# A nanobody against a ribonuclease P protein component

The target is the ribonuclease P protein component from Myxococcota: MSKEARLRQRAEYLAVQSDGTKLHGRHVLAIARKRPAPDLVGRLGITVTKKVGNAVVRNRIRRLLREWLRTNGWVPTGWDMVLVAKDSAARQLHPSDFAPDLTKILRHLS

The starting nanobody, numbered sequentially along its chain, is: QVQLQESGGGLVQPGGSLRLSCAASGTDSNIPRMGWYRQAPGKERELVASINRVRITKYAESVEGRFTISRDNVKNTLYLQMNSLKPEDTAMYYCRDEVRGSWGQGTQVTVSS

Structure prediction before any mutation:
């Protein structure tokens, strides 16, 4: 059952989005908030609003973002991070298409 | 399930070097982020260094410039090269899966006084 940790509740998303530091990428906005202790595992939330695309497109964006992070780096220890898809994310088809954004974001949070 | 096995600890003189290894095995041993932590007697565990699969690293200030974290993504092995060792580096060193929060059993590093 142990998996990559995710934000599960709306209250957790809202806490990050209201207080977090914003880091802009080309296709995503990252909003990140420090966890109460620095050794707590990093947790991921993903928000894709309906303006970005239909359900198929939105689910693809979520899958691509998760896949890149699961393979390459995950959310840094001690952080909660919400990724908010921008409209341009709808045209991205591969996890590597998000790599420039996600690498820059992860370097800032390290 | 992943298992983490540290090795390479031992007794060394001040100014000496050691290289720690941590082999990851089991079903999901391709871990996106790994770290080395240490705990001296009577102290809390602290981060020493971490690295992800695209080799973004972080170091504790007390070890920066002396320790180098690296990983072999083919062997699923994490390394810590420790140079210019000091008595205050004496501790049990633990490998950690930073994504799931699981720990290895530790390997002792002792820098003689």
């Amino acid at each position: 059952m142990s998996k990559e940790a995710r934000l599960r509740q709306r209250a957790e998303y809202l806490a990050v989005q209201s207080d977090g530091t914003k880091l802009h990428g080309r296709h995503v906005l990252a909003i990140a908030r420090k966890r109460p202790a620095p050794d707590l595992v990093g947790r991921l939330g993903i928000t894709v609003t309906k303006k970005v695309g239909n359900a198929v497109v939105r689910n693809r964006i979520r899958r691509l973002l998760r896949e890149w992070l699961r393979t390459n780096g995950w959310v840094p220890t001690g952080w909660d991070m919400v990724l908010v898809a921008k409209d341009s994310a709808a045209r991205q088809l591969h996890p590597s298409d998000f790599a420039p954004d996600l690498t820059k974001i992860l370097r800032h949070l390290s | 399930q992943v298992q983490l096995q540290e090795s390479g600890g031992g007794l060394v003189q001040p100014g000496g070097s050691l290289r720690l290894s941590c082999a990851a095995s089991g079903t999901d041993s391709n871990i996106p982020r790994m770290g080395w932590y240490r705990q001296a007697p009577g102290k809390e565990r602290e981060l020493v260094a971490s690295i992800n699969r695209v080799r973004i690293t972080k170091y504790a200030e007390s070890v920066e410039g002396r320790f180098t974290i690296s990983r072999d993504n083919v062997k699923n092995t994490l390394y810590l090269q420790m140079n210019s060792l000091k008595p205050e580096d004496t501790a049990m060193y633990y490998c950690r899966d930073e994504v799931r929060g699981s720990w290895g059993q530790g390997t002792q590093v002792t820098v003689s006084s």

All structures and outcomes here are computational predictions, not experimental measurements.

## CDR2 and the target's L106 and R107

With I56N, the binder likely ranks far below the starting design. The binder's I56 lies against L106 and R107 on a target helix, whereas the mutant cannot be placed reliably. A polar amide probably suits this leucine and the hydrocarbon stem of this arginine poorly.

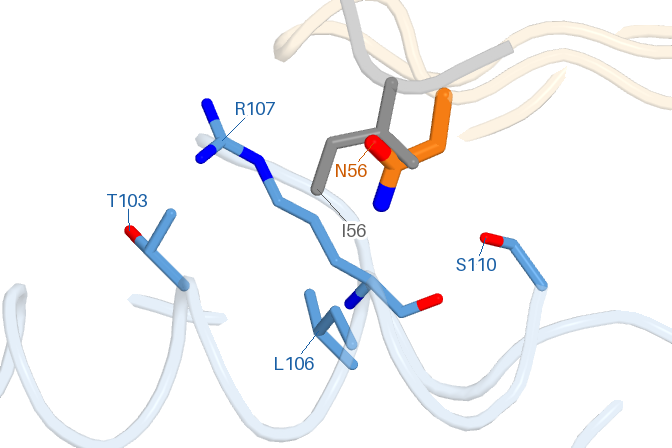
I56N near the target's T103, L106, R107 and S110, with the old side chain gray, the new one orange and target residues blue. Each close-up shows one of several predicted models, with close polar atoms joined by dashes; some don't hold up in repeat predictions, and the text doesn't count them.

Upon I56G, the complex is predicted to form less readily. Glycine keeps no consistent contact with the target, and a new contact between the binder's R100 and the target's S2 does not compensate. Removing the nonpolar side chain seems to cost less than substituting a polar one.

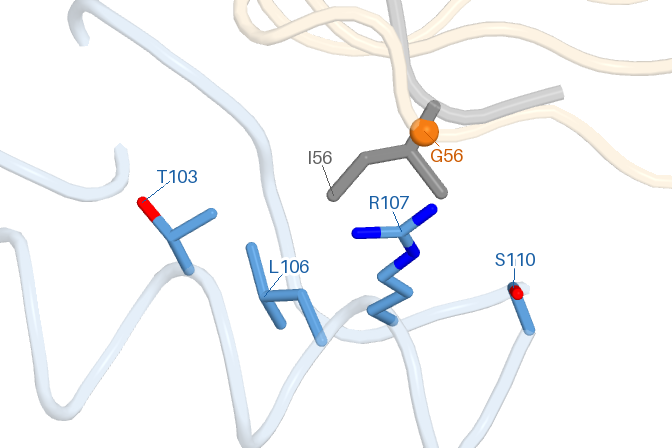
I56G near the target's T103, L106, R107 and S110.

## The target's surface from W68 to T77

Carrying E98Y, the binder is expected to attach much less firmly. In CDR3, E98 hydrogen-bonds to the target's T77; with tyrosine, no dependable binding mode emerges. The ring may be too bulky to take over this polar contact.

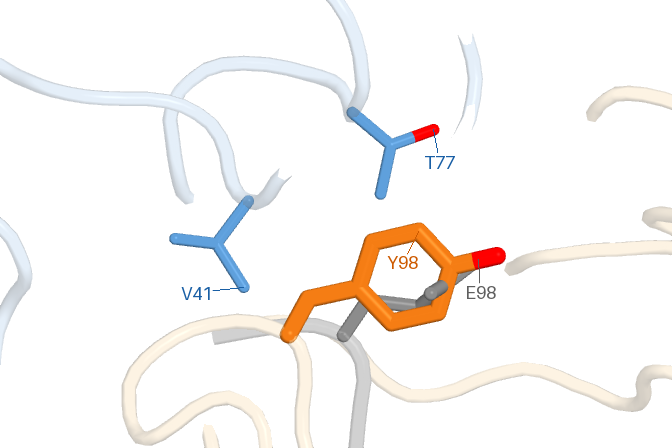
E98Y beside the target's V41 and T77.

P32I probably brings a large predicted loss in affinity. In CDR1, P32 rests against the target's R70 and G73, where a helix gives way to a loop. The mutant's placement is uncertain, perhaps because proline's compact ring both fits this spot and holds CDR1 in shape.

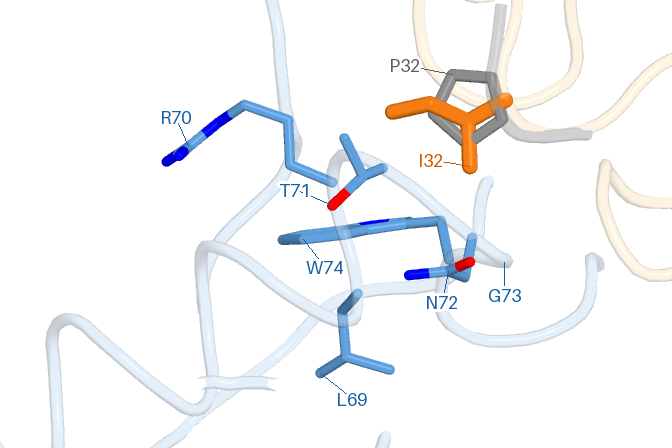
P32I beside target residues L69 through W74.

With R53F, the binder likely ranks far below the starting design. In CDR2, R53 hydrogen-bonds to the backbone of the target's T71 and lies against N72, with which it also shares a backbone-to-backbone hydrogen bond. The mutant has no trustworthy docking position. Phenylalanine's side chain cannot donate hydrogen bonds, which may matter at this helix end.

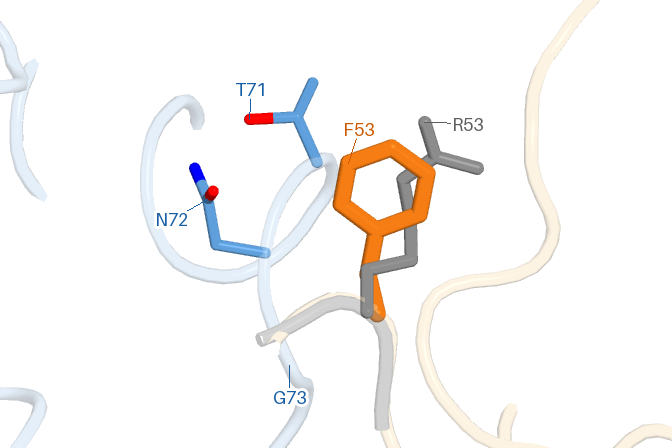
R53F beside the target's T71, N72 and G73.

Upon V54I, the complex is predicted to form more readily. The binder's V54 touches the target's N72. Isoleucine keeps that contact, reaches W68 and adds a backbone-to-backbone hydrogen bond with N72, while the binder's R100 meets the target's S2. The extra carbon plausibly fills space beside the tryptophan. This becomes the best design so far, and V54I is carried forward.

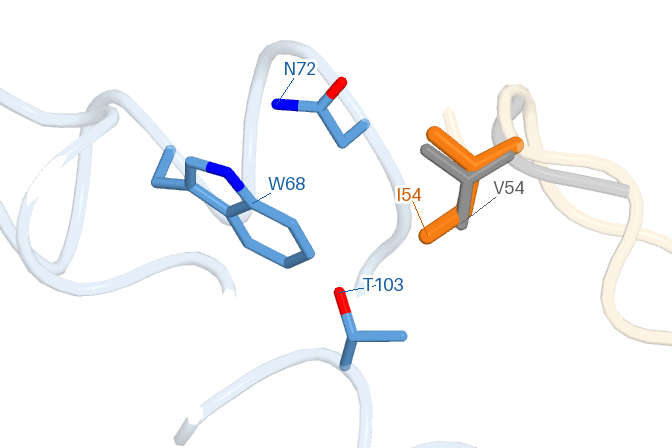
V54I beside the target's W68, N72 and T103.

## CDR3 and the target's loops

Carrying E98N, the binder is expected to attach about as firmly as the best design so far. Asparagine still touches the target's T77 but loses glutamate's hydrogen bond, while the binder's R33 gains one to the backbone of the target's W74. Negative charge thus seems unnecessary here. The mutation is not kept.

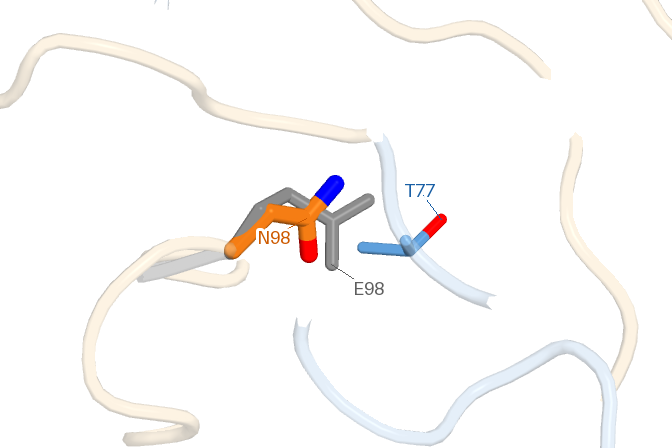
E98N beside the target's T77.

V99D probably causes a large drop in predicted affinity. The binder's V99 sits against the target's E4 and W74, and the mutant finds no well-defined position. Aspartate would put a negative charge near a glutamate and take nonpolar surface away from a tryptophan, either of which could explain the loss.

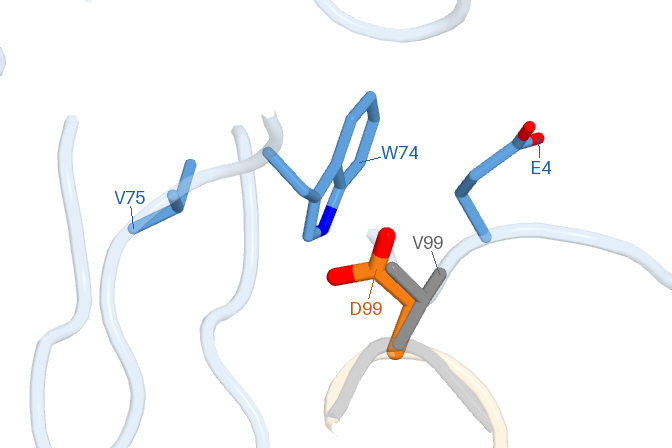
V99D, laid onto the earlier design's pose, near the target's E4, W74 and V75.

With R96Y, the binder likely ranks far below the best design so far. The binder's R96 hydrogen-bonds to the backbone of the target's D39, whereas tyrosine only grazes D39 and V41. Arginine's long, flexible hydrogen-bond donor appears hard to replace with a rigid ring.

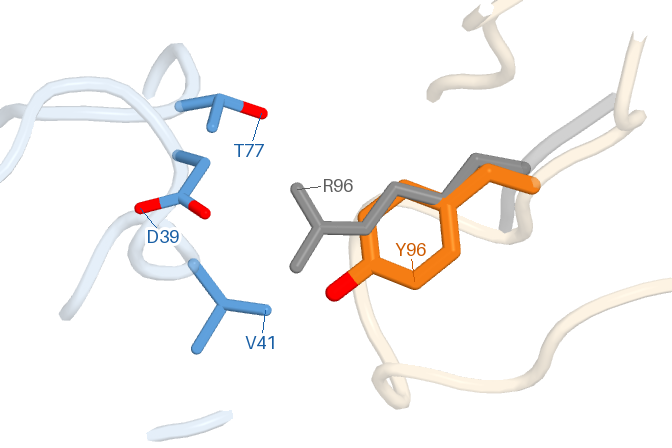
R96Y near the target's D39, V41 and T77.

Upon E98Q and V99Y together, the complex is predicted to form more readily. The binder's Q98 stays against the target's T77 without glutamate's hydrogen bond. Y99 lies against the target's R70 and W74, where valine met E4 and W74. CDR1 also engages further: D28 forms a salt bridge with the target's R70, P32 reaches W74, and R33 hydrogen-bonds to the W74 backbone.

An aromatic ring is a natural partner for arginine and tryptophan, but neither mutation is tested alone, so the credit belongs to the pair. Both are carried forward.

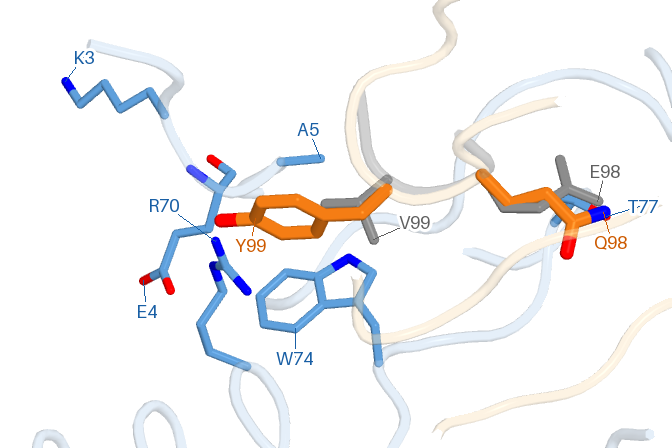
E98Q and V99Y near the target's K3, E4, A5, R70, W74 and T77.

## CDR1 and CDR3 around the target's R70 to T77

Carrying R33L, the binder is expected to attach more firmly than the best design so far. The binder's R33 hydrogen-bonds to the backbone of the target's G73 and W74 and touches P76. Leucine keeps only the P76 contact, while the binder's Q98 trades its packing against T77 for a hydrogen bond. A nonpolar side chain may suit the proline ring while avoiding the cost of stripping water from arginine. R33L is kept.

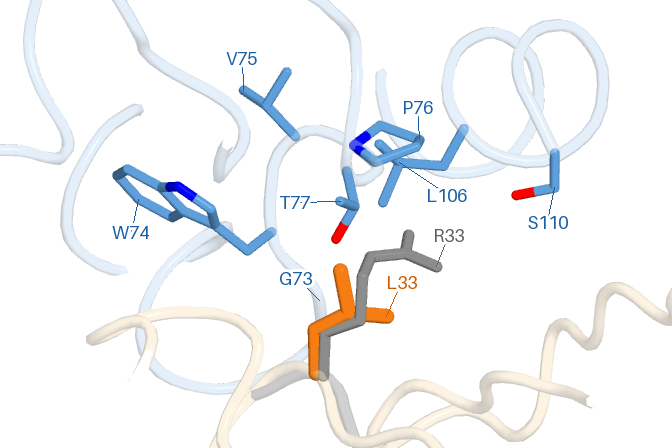
R33L near the target's G73 through T77, L106 and S110.

P32R with R96W probably brings a large predicted loss in affinity. Beforehand, the binder's P32 nestles against the target's R70, G73 and W74, and R96 bonds to the D39 backbone; afterward, the complex cannot be modelled with confidence. Charge repulsion from R70 or a lost hydrogen bond could contribute, but the mutations' effects cannot be separated.

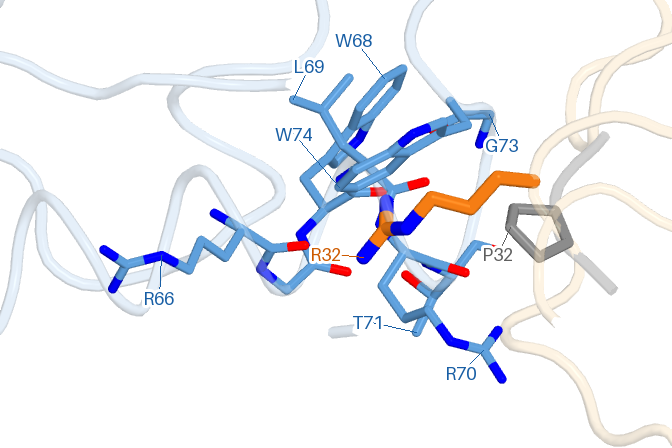
P32R, laid onto the earlier design's pose, near the target's R66 through T71, G73 and W74.

With N30R, the binder likely ranks alongside the best design so far. Both asparagine and arginine hydrogen-bond to the target's R70 through their own backbone, so the side chain presumably matters little. N30 stays.

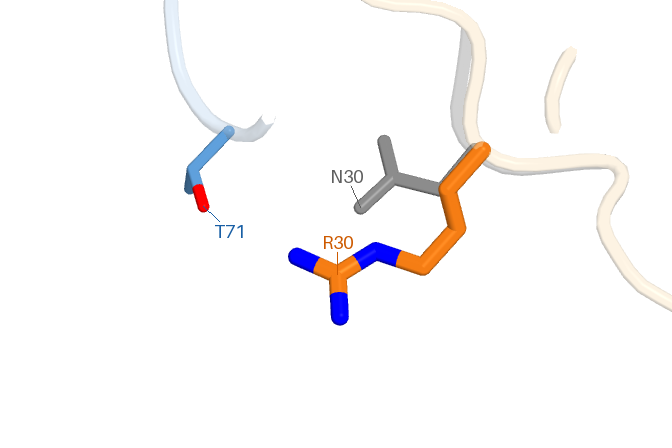
N30R near the target's T71.

Upon L33P, the complex is predicted to form much less readily. Proline touches the target's G73 and W74 instead of leucine's partner, P76. The binder's R53 gains contact with the target's T71, but neighboring P32 loses R70, G73 and W74. Consecutive prolines may bend CDR1 out of its fit, so nonpolar character alone seems insufficient.

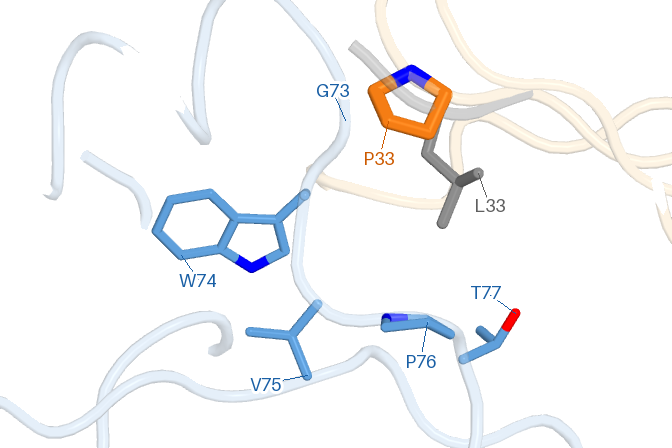
L33P beside target residues G73 through T77.

Carrying Q98W, the binder is expected to attach much less firmly. The binder's Q98 hydrogen-bonds to the target's T77, while the tryptophan variant has no reliable placement. Like tyrosine earlier, a large ring seems ill suited to a site that accepts glutamate, asparagine and glutamine.

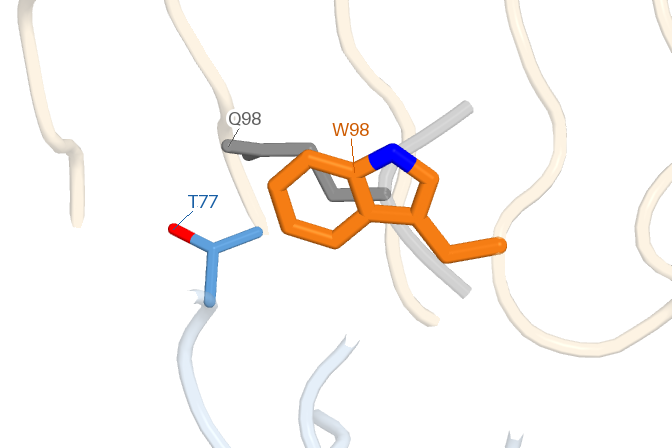
Q98W beside the target's T77.

N30Q probably makes no real difference to predicted affinity. The binder's N30 makes a backbone hydrogen bond to the target's R70, whereas glutamine has no persistent target contact. That bond therefore seems to contribute little. The mutation is not kept.

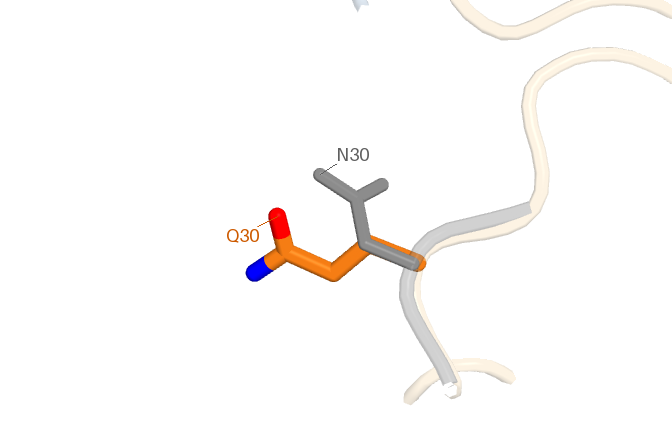
N30Q, with no target residue close enough to be drawn.

## The whole interface

The best design overall carries R33L, V54I, E98Q and V99Y. It is predicted to bind far better than the starting nanobody, with a confidently modelled interface.

Its sequence is: QVQLQESGGGLVQPGGSLRLSCAASGTDSNIPLMGWYRQAPGKERELVASINRIRITKYAESVEGRFTISRDNVKNTLYLQMNSLKPEDTAMYYCRDQYRGSWGQGTQVTVSS

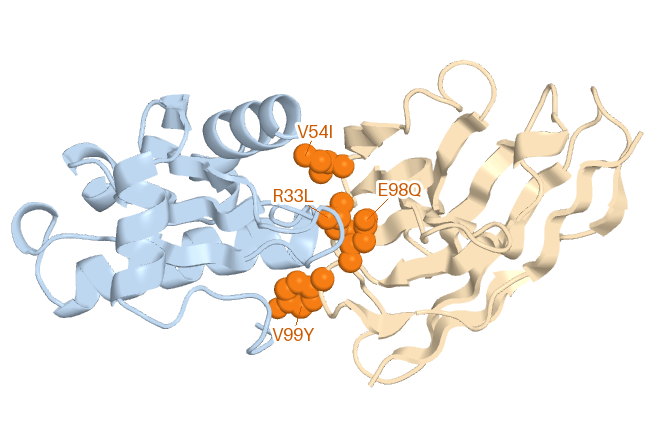
The final complex, with the target pale blue, the binder pale orange and side chains that differ from the start as orange spheres.

The predictions favor a binder that covers the target's R70 to T77 and the neighboring helical surface with well-fitted nonpolar side chains. On the binder, that means proline at 32 against R70, G73 and W74; leucine at 33 against P76; isoleucine at 54 against W68, N72 and T103; and isoleucine at 56 against L106 and R107. Tyrosine at 99, favored together with glutamine at 98, lies against R70 and W74. In the final model it also reaches the target's M1, S2 and A5 and hydrogen-bonds to the S2 backbone.

Among polar contacts, the predictions favor arginines at binder positions 53 and 96, bonding to the target backbone at T71 and D39, and a modest polar side chain at 98 beside T77. The binder's D28 pairs with the target's R70, though its contribution is untested, and position 30 tolerates the changes tried.

They disfavor aromatic rings at binder positions 53, 96 and 98, aspartate at 99, asparagine or glycine at 56, replacing the proline at 32, and adding another at 33.